Side-chain swaps in a minibinder against a DUF4440 domain-containing protein

The target is a DUF4440 domain-containing protein from the Erythrobacter/Porphyrobacter group.

Target sequence: MKALLTAAALLTAAPLAAEPTPDRNAEEAAVVATVEAFMRGLAAKDAAAMRAQVTEPGFVAKVEERDGADRVGLIPMAQLIASVSSIPVPVSEPLHGEVVTVDGPVASVRADYDFIIDGKRSHCGVDIFTLMRIDGAWKIATITYSHLTTGCGAEQ

Starting binder sequence: MTVEEALELLEENRDKPDRIVDDGDFKIYFYKLLDDDGNEVHIQAFIDDDGDIDDDNALIFYKDGDKWHWVYGFI

Here is the predicted structure of the unmutated complex.
């Protein structure tokens, strides 16, 4: 009479890596890489390279003090890209002191900047980038920045 | 060069941009101008929906001798 082999397959649930959470350091590096690619595009006057790093639509906001009052500006990101890629002299915007925040599909980068025109600092300030992860790629949605012509520290 | 001097120069040449970028959402007129002393002035003028120059969004560079200077605008 037949021997019943009952193989109880214990499905040990190997712990599924149920949350393949990206390494936070890797996400922070990817966010910074997007911002730095945008700044390389700016220095190269490569409008297509800059557009590759941003959302459509996006915008840029500035606050500066002029004549004892705060002045505010707001332009489309696509306008900024067209503007800076058309400047008739070498320009660059080195960043330093980056502080990165990543929270799921959104991020920010706060950085000090110097704006260099023809090899000399024109002005400085703080850039605050906001970013979204879209289809696995980080894109800049906004840049909000301050603008100082005096009181800049040593160039980095 | 002051912002006011550059905008006056722009108004005198408003109808003769050297280049236009028209994105559909915005329009930028580019000017390569000279001041009264023959110094180069680069102006980018943003034209609003009414067809007026948006002075707050203009980008102005001025060449003094062999060096360019930012005068005004978003960068």
């Amino acid at each position: 009479m037949k021997a019943l082999l009952t193989a109880a397959a214990l499905l040990t649930a190997a712990p599924l890596a149920a949350e393949p959470t990206p390494d936070r350091n890797a996400e922070e590096a990817a966010v910074v890489a997007t911002v730095e690619a945008f700044m390389r595009g700016l220095a190269a006057k490569d409008a297509a390279a800059m557009r590759a790093q941003v959302t459509e639509p996006g915008f840029v906001a500035k606050v500066e003090e002029r004549d004892g009052a705060d002045r505010v500006g707001l332009i489309p990101m696509a306008q900024l890209i067209a503007s800076v890629s058309s400047i008739p002299v070498p320009v660059s915007e080195p960043l330093h002191g980056e502080v990165v925040t990543v929270d799921g599909p959104v991020a920010s980068v706060r950085a000090d900047y110097d704006f260099i025109i023809d090899g000399k600092r024109s002005h400085c300030g703080v850039d605050i980038f906001t970013l979204m992860r879209i289809d696995g790629a980080w894109k800049i949605a906004t840049i909000t920045y301050s603008h100082l012509t005096t009181g800049c520290g040593a160039e980095q | 060069m002051t912002v006011e001097e550059a905008l006056e120069l722009l108004e005198e040449n408003r109808d003769k941009p050297d280049r236009i970028v028209d994105d559909g959402d915005f329009k930028i007129y580019f000017y390569k101008l000279l001041d009264d002393d023959g110094n180069e002035v680069h102006i980018q003028a943003f034209i609003d929906d009414d067809g007026d120059i948006d002075d707050d969004n203009a980008l102005i560079f001025y060449k003094d001798g062999d060096k360019w200077h930012w005068v005004y605008g978003f960068i």

All structures and binding effects described here are computed predictions rather than experimental measurements.

(1) The swap p.Asp66Glu lengthens a binder loop residue that only grazes target Asp118. Predicted affinity is essentially unchanged from the starting design, which remains the parent. Glu66 makes the same marginal contact, suggesting that extra reach offers little here.

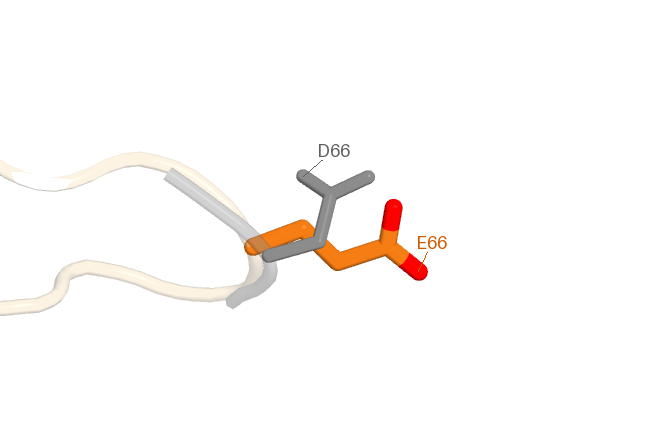
The p.Asp66Glu swap, with the old side chain in gray and the new in orange; target residues, blue in other close-ups, are too distant to appear. Only one of the repeated predictions is pictured each time, with dashes for its possible hydrogen bonds; only those that persist from model to model count as bonds in the text.

(2) This candidate carries p.Phe26Tyr + p.Leu59Phe + p.Trp68Gln. In the parent, loop residue Phe26 rests on target helix residues Ala78, Gln79 and Ala82, while strand residues Leu59 and Trp68 meet target Ile87 and Pro88/Val89, respectively. Predicted affinity decreases sharply, and no reliable binding mode emerges. Disturbing several hydrophobic contacts together may be responsible, but no swap can be singled out.

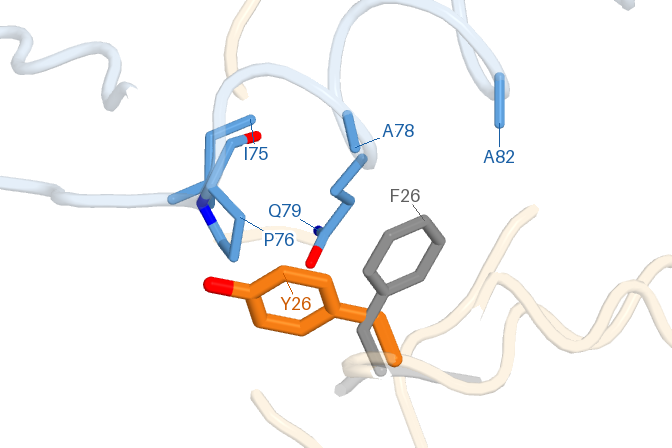
The p.Phe26Tyr swap, overlaid on the parent's pose, with target Ala78, Gln79 and Ala82.

(3) In p.Ile75Glu, the binder's last residue becomes acidic. The isoleucine lies against target Phe115 and His123, and its backbone hydrogen-bonds to His123 and Tyr145. The candidate is predicted to bind about as tightly as the parent and is not retained. Glu75 keeps the packing and the Tyr145 bond and also hydrogen-bonds to His123, which may explain why a charge is tolerated.

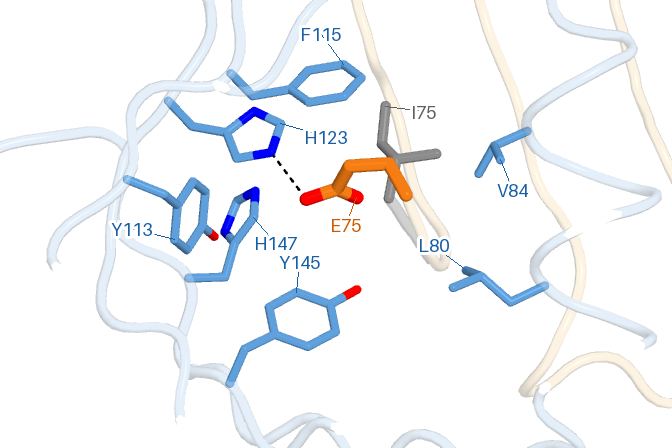
The p.Ile75Glu swap among target Phe115, His123, Tyr145 and His147.

(4) The swap p.Gly73Trp adds a large ring to a binder loop residue whose backbone hydrogen-bonds to target Lys62. Predicted affinity is little changed, and the parent stays. The binder shifts, and Trp73 finds no lasting partner. Binder Phe74 loses part of its packing while binder Phe61 gains contact with target Pro88, possibly in compensation.

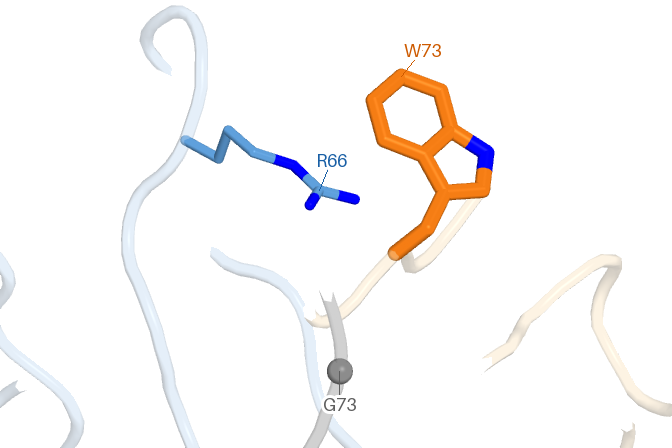
The p.Gly73Trp swap near target Arg66, with the parent overlaid on the candidate's pose.

(5) The combination p.Ile28Val + p.His42Phe + p.Leu59Tyr alters binder strand residues that touch target Gln79, Pro88 and Ile87, respectively. It is a poorer predicted binder. Val28 has no stable contact, Phe42 stays on Pro88, and Tyr59 meets target Ser83 instead of Ile87. Binder Arg19 also loses its hydrogen bond to target Ser86. Any of these losses could contribute.

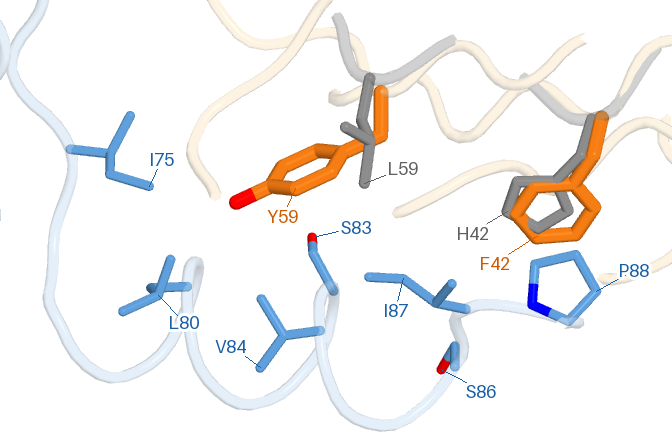
The p.His42Phe and p.Leu59Tyr swaps with target Ser83, Ser86, Ile87 and Pro88.

(6) With p.Lys67Leu, a binder strand residue that brushes target Asp118 loses its charge. Predicted binding is comparable, so the parent is kept. Leu67 makes no consistent target contact, implying that neither side chain contributes much.

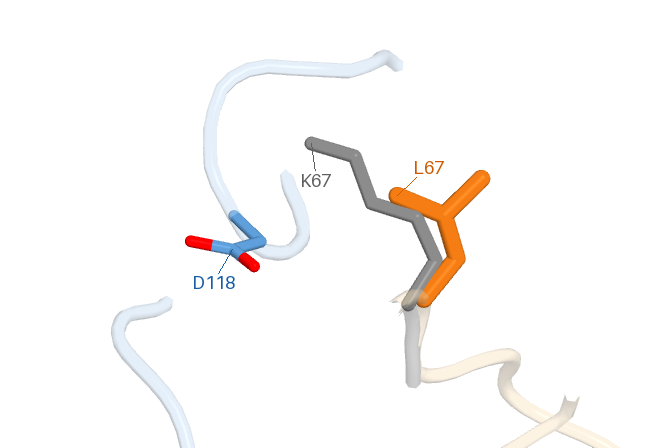
The p.Lys67Leu swap beside target Asp118.

(7) The pair p.Arg19Thr + p.Gly73Arg replaces a binder strand residue hydrogen-bonded to target Ser86 and the glycine bonded to target Lys62. The candidate is predicted to bind much more weakly. Neither new residue engages the target steadily. Binder Trp70 leaves target His147 for Ser122, and binder Phe74 loses target Val60 and Tyr145. Because candidate 4 tolerates losing the Lys62 bond, that loss alone seems an insufficient explanation.

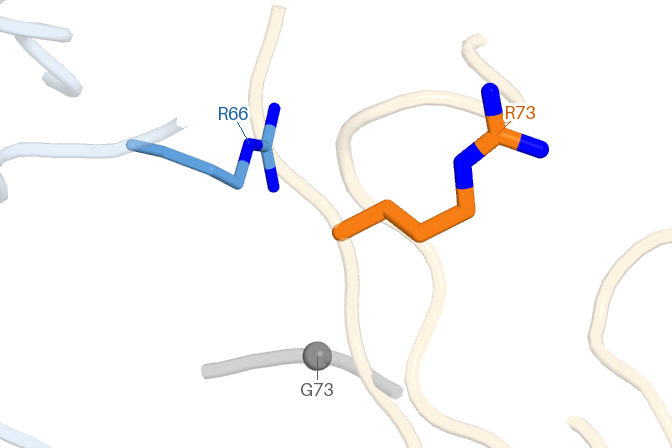
The p.Gly73Arg swap near target Arg66, with the parent superposed on the candidate's pose.

(8) The swap p.Phe74Met changes a binder loop residue lying across target strand residues Val60, Ala61, Lys62, Gly73, Leu74, Ile75 and Tyr145. Predicted affinity increases, and this candidate becomes the parent. Met74 retains all these partners except Leu74, while the backbone of binder Ile75 loses its bond to target His123. Added contacts therefore do not explain the gain; flexible methionine may simply fit this largely nonpolar surface better than a rigid ring.

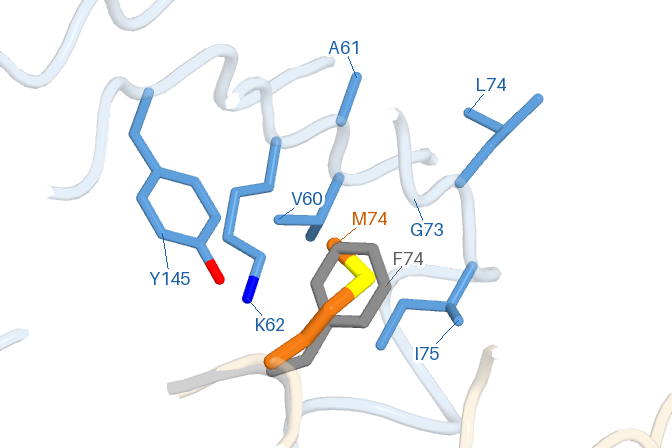
The p.Phe74Met swap against target Val60, Lys62, Ile75 and Tyr145.

(9) This candidate introduces p.Arg19His + p.Gln44Asn. Binder Arg19 hydrogen-bonds to target Ser86, and strand residue Gln44 sits against target Ser83, bonding to both its side chain and backbone. Predicted affinity decreases. His19 has no stable partner, and Asn44 keeps the packing and side-chain bond but misses the backbone. Both replacements are shorter, so insufficient reach is a plausible cause.

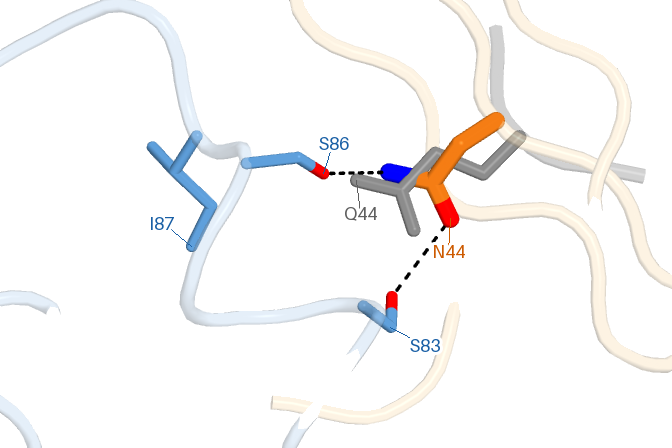
The p.Gln44Asn swap with target Ser83, Ser86 and Ile87.

(10) In p.Lys67Glu + p.Ile75Val, the binder lysine that skims target Asp118 reverses charge, and the terminal isoleucine, which contacts target Phe115, His123 and Tyr145, shrinks. The result is a better predicted binder and becomes the parent. Glu67 forms a salt bridge with target Lys120. Val75 no longer packs against His123 but regains the backbone bond to it, keeping its other partners. The salt bridge, unavailable to leucine in candidate 6, may help, although the two swaps are not separated.

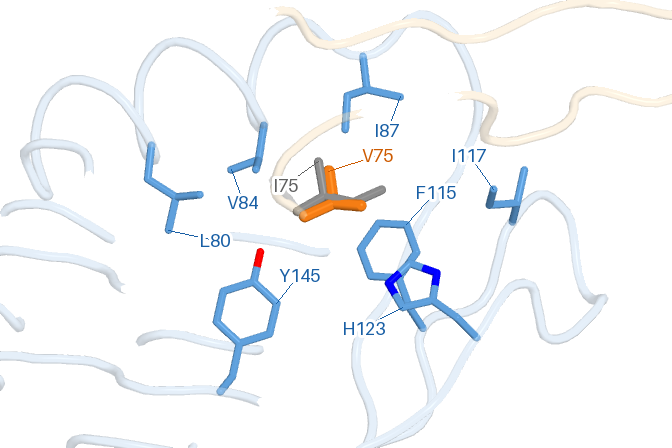
The p.Ile75Val swap among target Phe115, Ile117, His123 and Tyr145.

(11) The swap p.Tyr72Phe removes the hydroxyl from a binder strand residue that leans on and hydrogen-bonds to target Arg66. Predicted affinity holds roughly level, and the parent is unchanged. Phe72 preserves the packing without the hydrogen bond, which thus appears to be worth little.

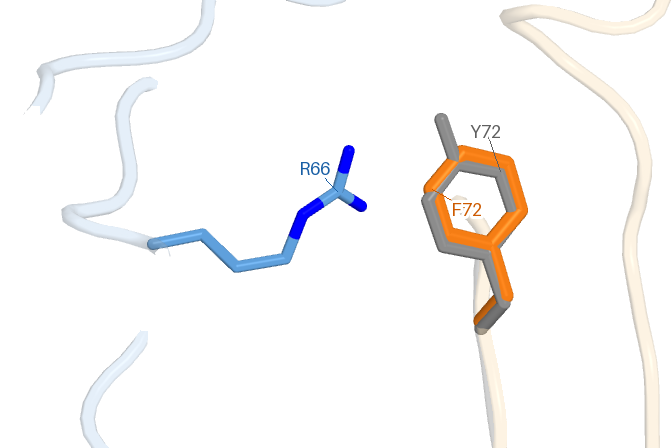
The p.Tyr72Phe swap beside target Arg66.

(12) Here p.Leu59Tyr stands alone, replacing the binder leucine that contacts target Ile87. The candidate is predicted to bind more weakly. As in candidate 5, Tyr59 lies against target Ser83 instead. Exchanging an aliphatic partner for a small polar one probably gives poorer hydrophobic packing.

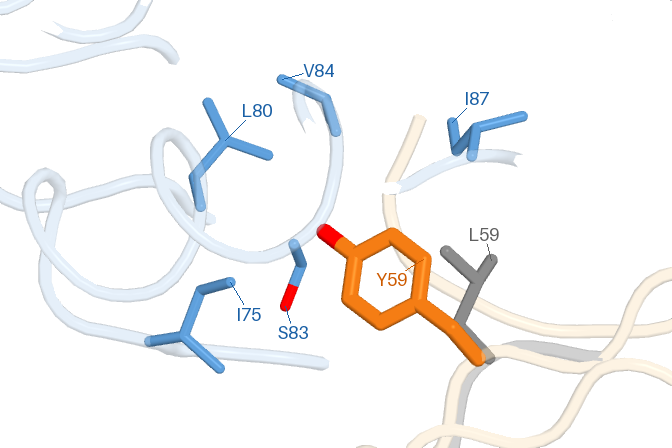
The p.Leu59Tyr swap with target Leu80, Ser83, Val84 and Ile87.

(13) This candidate combines p.Arg19Leu + p.Phe61Thr + p.Val75Trp. In the parent, Arg19 bonds to target Ser86, strand residue Phe61 covers target Ile87, Val89 and Ile117, and Val75 touches target Phe115 while bonding to His123 and Tyr145. It is a far poorer predicted binder and cannot be placed on the target with confidence. Crowding at the terminus, loss of aromatic packing and loss of the Ser86 bond are all possible causes.

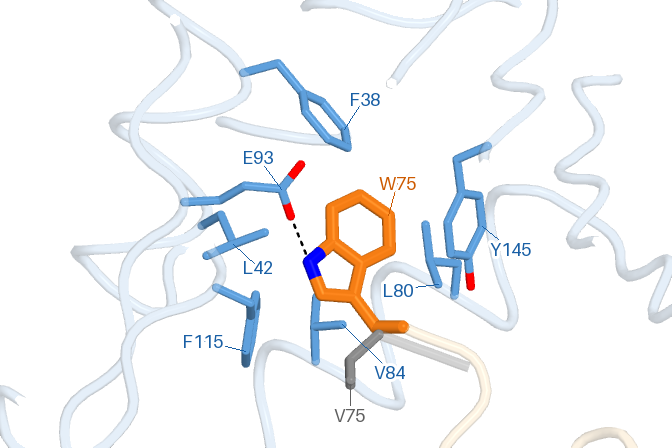
The p.Val75Trp swap among target Phe38, Leu42, Phe115 and Tyr145.

(14) The swaps are p.Phe46Tyr + p.Leu59Phe + p.Met74Leu. Binder strand residue Phe46 touches target Gln79 and Ser83, Leu59 meets target Ile87, and Met74 spans the target strands around Val60. A large decrease in predicted affinity follows. Tyr46 keeps only Gln79, Phe59 moves to target Ser83 and Val84, and binder Leu74 misses target Ala61 and Gly73. The departure from Ile87 echoes candidate 12, though reduced packing at the other positions may add to the cost.

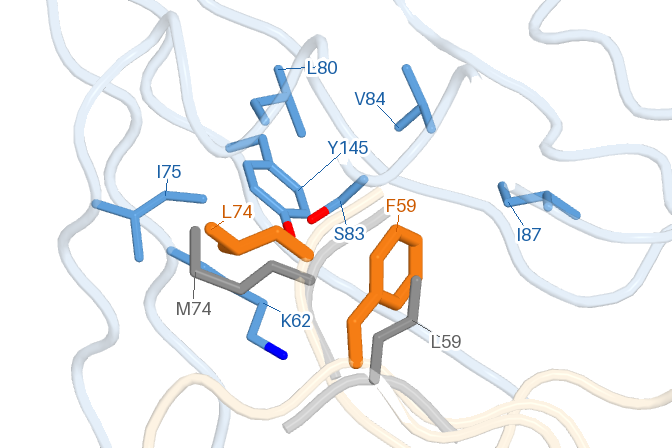
The p.Leu59Phe and p.Met74Leu swaps with target Lys62, Ser83, Val84, Ile87 and Tyr145.

(15) The set p.Leu59Lys + p.Glu67Ser + p.Gly73Ala changes binder residues that respectively touch target Ile87, pair with Lys120 and hydrogen-bond to Lys62. This candidate is predicted to bind far more weakly. The binder is displaced, Lys59 only grazes target Ser83, and neither Ser67 nor Ala73 holds a contact. Packing on target Pro88, Val89 and His147 also diminishes, suggesting disruption across the interface.

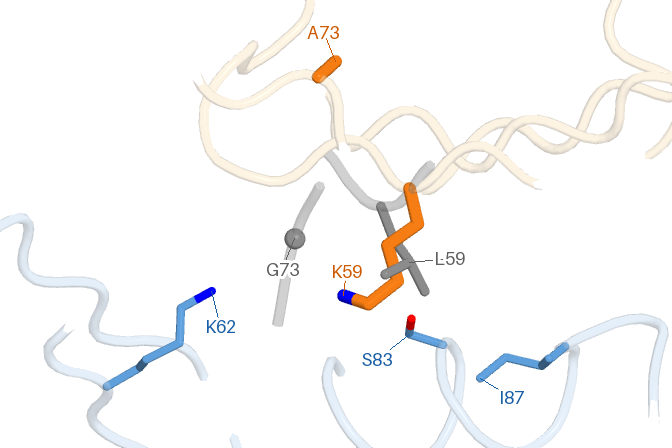
The p.Leu59Lys and p.Gly73Ala swaps with target Lys62, Ser83 and Ile87.

(16) On its own, p.Gln44Asn shortens the binder residue bonded to the side chain and backbone of target Ser83. Predicted affinity decreases. Asn44 again misses the backbone, and binder Tyr72 loses its packing on target Arg66. The shorter side chain probably spans the gap to the helix less well, which could account for at least part of the result in candidate 9.

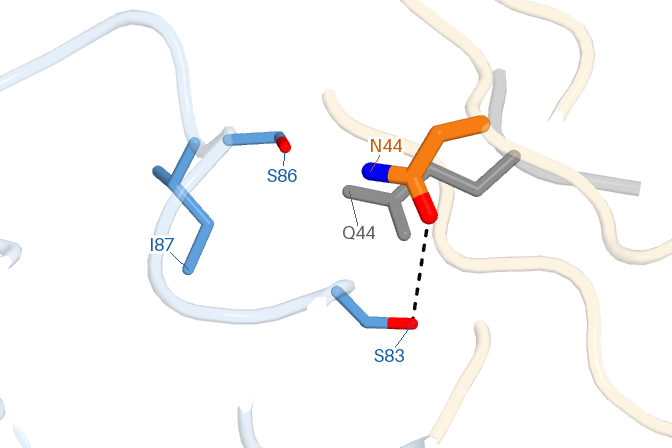
The p.Gln44Asn swap beside target Ser83, Ser86 and Ile87.

(17) This candidate carries p.His42Tyr + p.Gln44Glu + p.Tyr72Asp, at binder strand positions that contact target Pro88, Ser83 and Arg66, respectively. It is predicted to bind more tightly and becomes the parent. Tyr42 lies against target Ile87 and Pro88 and hydrogen-bonds to the Ser86 backbone. Asp72 forms salt bridges with target Arg66 and Arg71, despite the nearby negative charge of target Glu64. Glu44 still bonds to Ser83 but, like asparagine, lacks the backbone bond. The new interactions at positions 42 and 72 may outweigh that loss, although no swap is isolated.

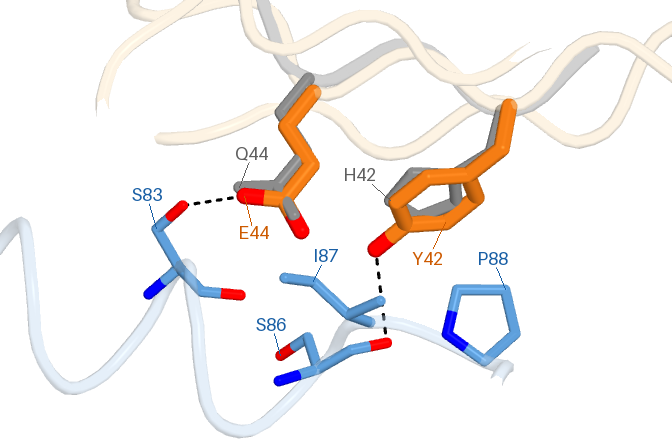
The p.His42Tyr and p.Gln44Glu swaps with target Ser83, Ser86, Ile87 and Pro88.

(18) In p.Tyr42Pro + p.Glu44Lys + p.Asp66Thr, the replaced binder residues respectively contact target Ser86 through Pro88, bond to Ser83 and brush Asp118. Predicted affinity decreases greatly, and the complex has no dependable arrangement. Proline removes the ring's contacts and may distort the strand that also carries position 44, but its effect cannot be separated from the other swaps.

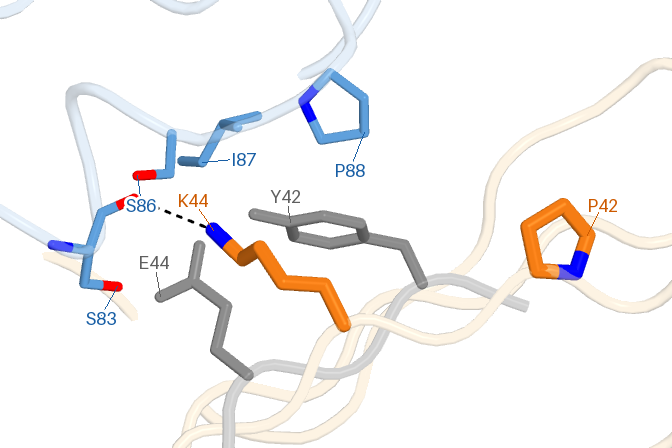
The p.Tyr42Pro and p.Glu44Lys swaps with target Ser83, Ser86, Ile87 and Pro88.

The best design overall is candidate 17, which carries p.His42Tyr + p.Gln44Glu + p.Lys67Glu + p.Tyr72Asp + p.Phe74Met + p.Ile75Val. It is predicted to bind much more tightly than the starting design, and its interface is modelled with confidence.

Final binder sequence: MTVEEALELLEENRDKPDRIVDDGDFKIYFYKLLDDDGNEVYIEAFIDDDGDIDDDNALIFYKDGDEWHWVDGMV

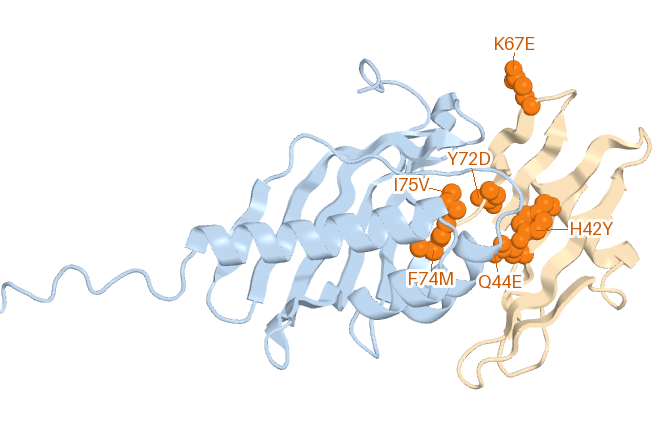
The final complex, with the target in pale blue, the binder in pale orange and side chains that differ from the start as orange spheres.

Against this target, the predictions favor hydrophobic side chains of suitable shape over added bulk. The binder offers Met74 to the target strands around Val60 and Tyr145, Leu59 to Ile87, and Phe61 to Ile87, Val89 and Ile117. Compact binder Val75 meets target Phe115 with its backbone bonded to His123 and Tyr145, although glutamate is also tolerated there in the starting design. Binder Phe26 and Phe46 cover the target helix, while Trp68 and Trp70 meet target Val89 and His147.

Among polar contacts, the favored binder reaches target Ser86 with Arg19 and Tyr42, and target Ser83 with a side chain of glutamine or glutamate length at position 44. Acidic binder residues at 67 and 72 complement target Lys120, Arg66 and Arg71, though their benefit, like that of Tyr42, is seen only in combinations. The predictions most directly disfavor tyrosine at binder position 59 and asparagine at 44. With less certainty, because the swaps occur in groups, they also argue against phenylalanine or lysine at 59, proline at 42, tryptophan at 75 and replacement of Arg19.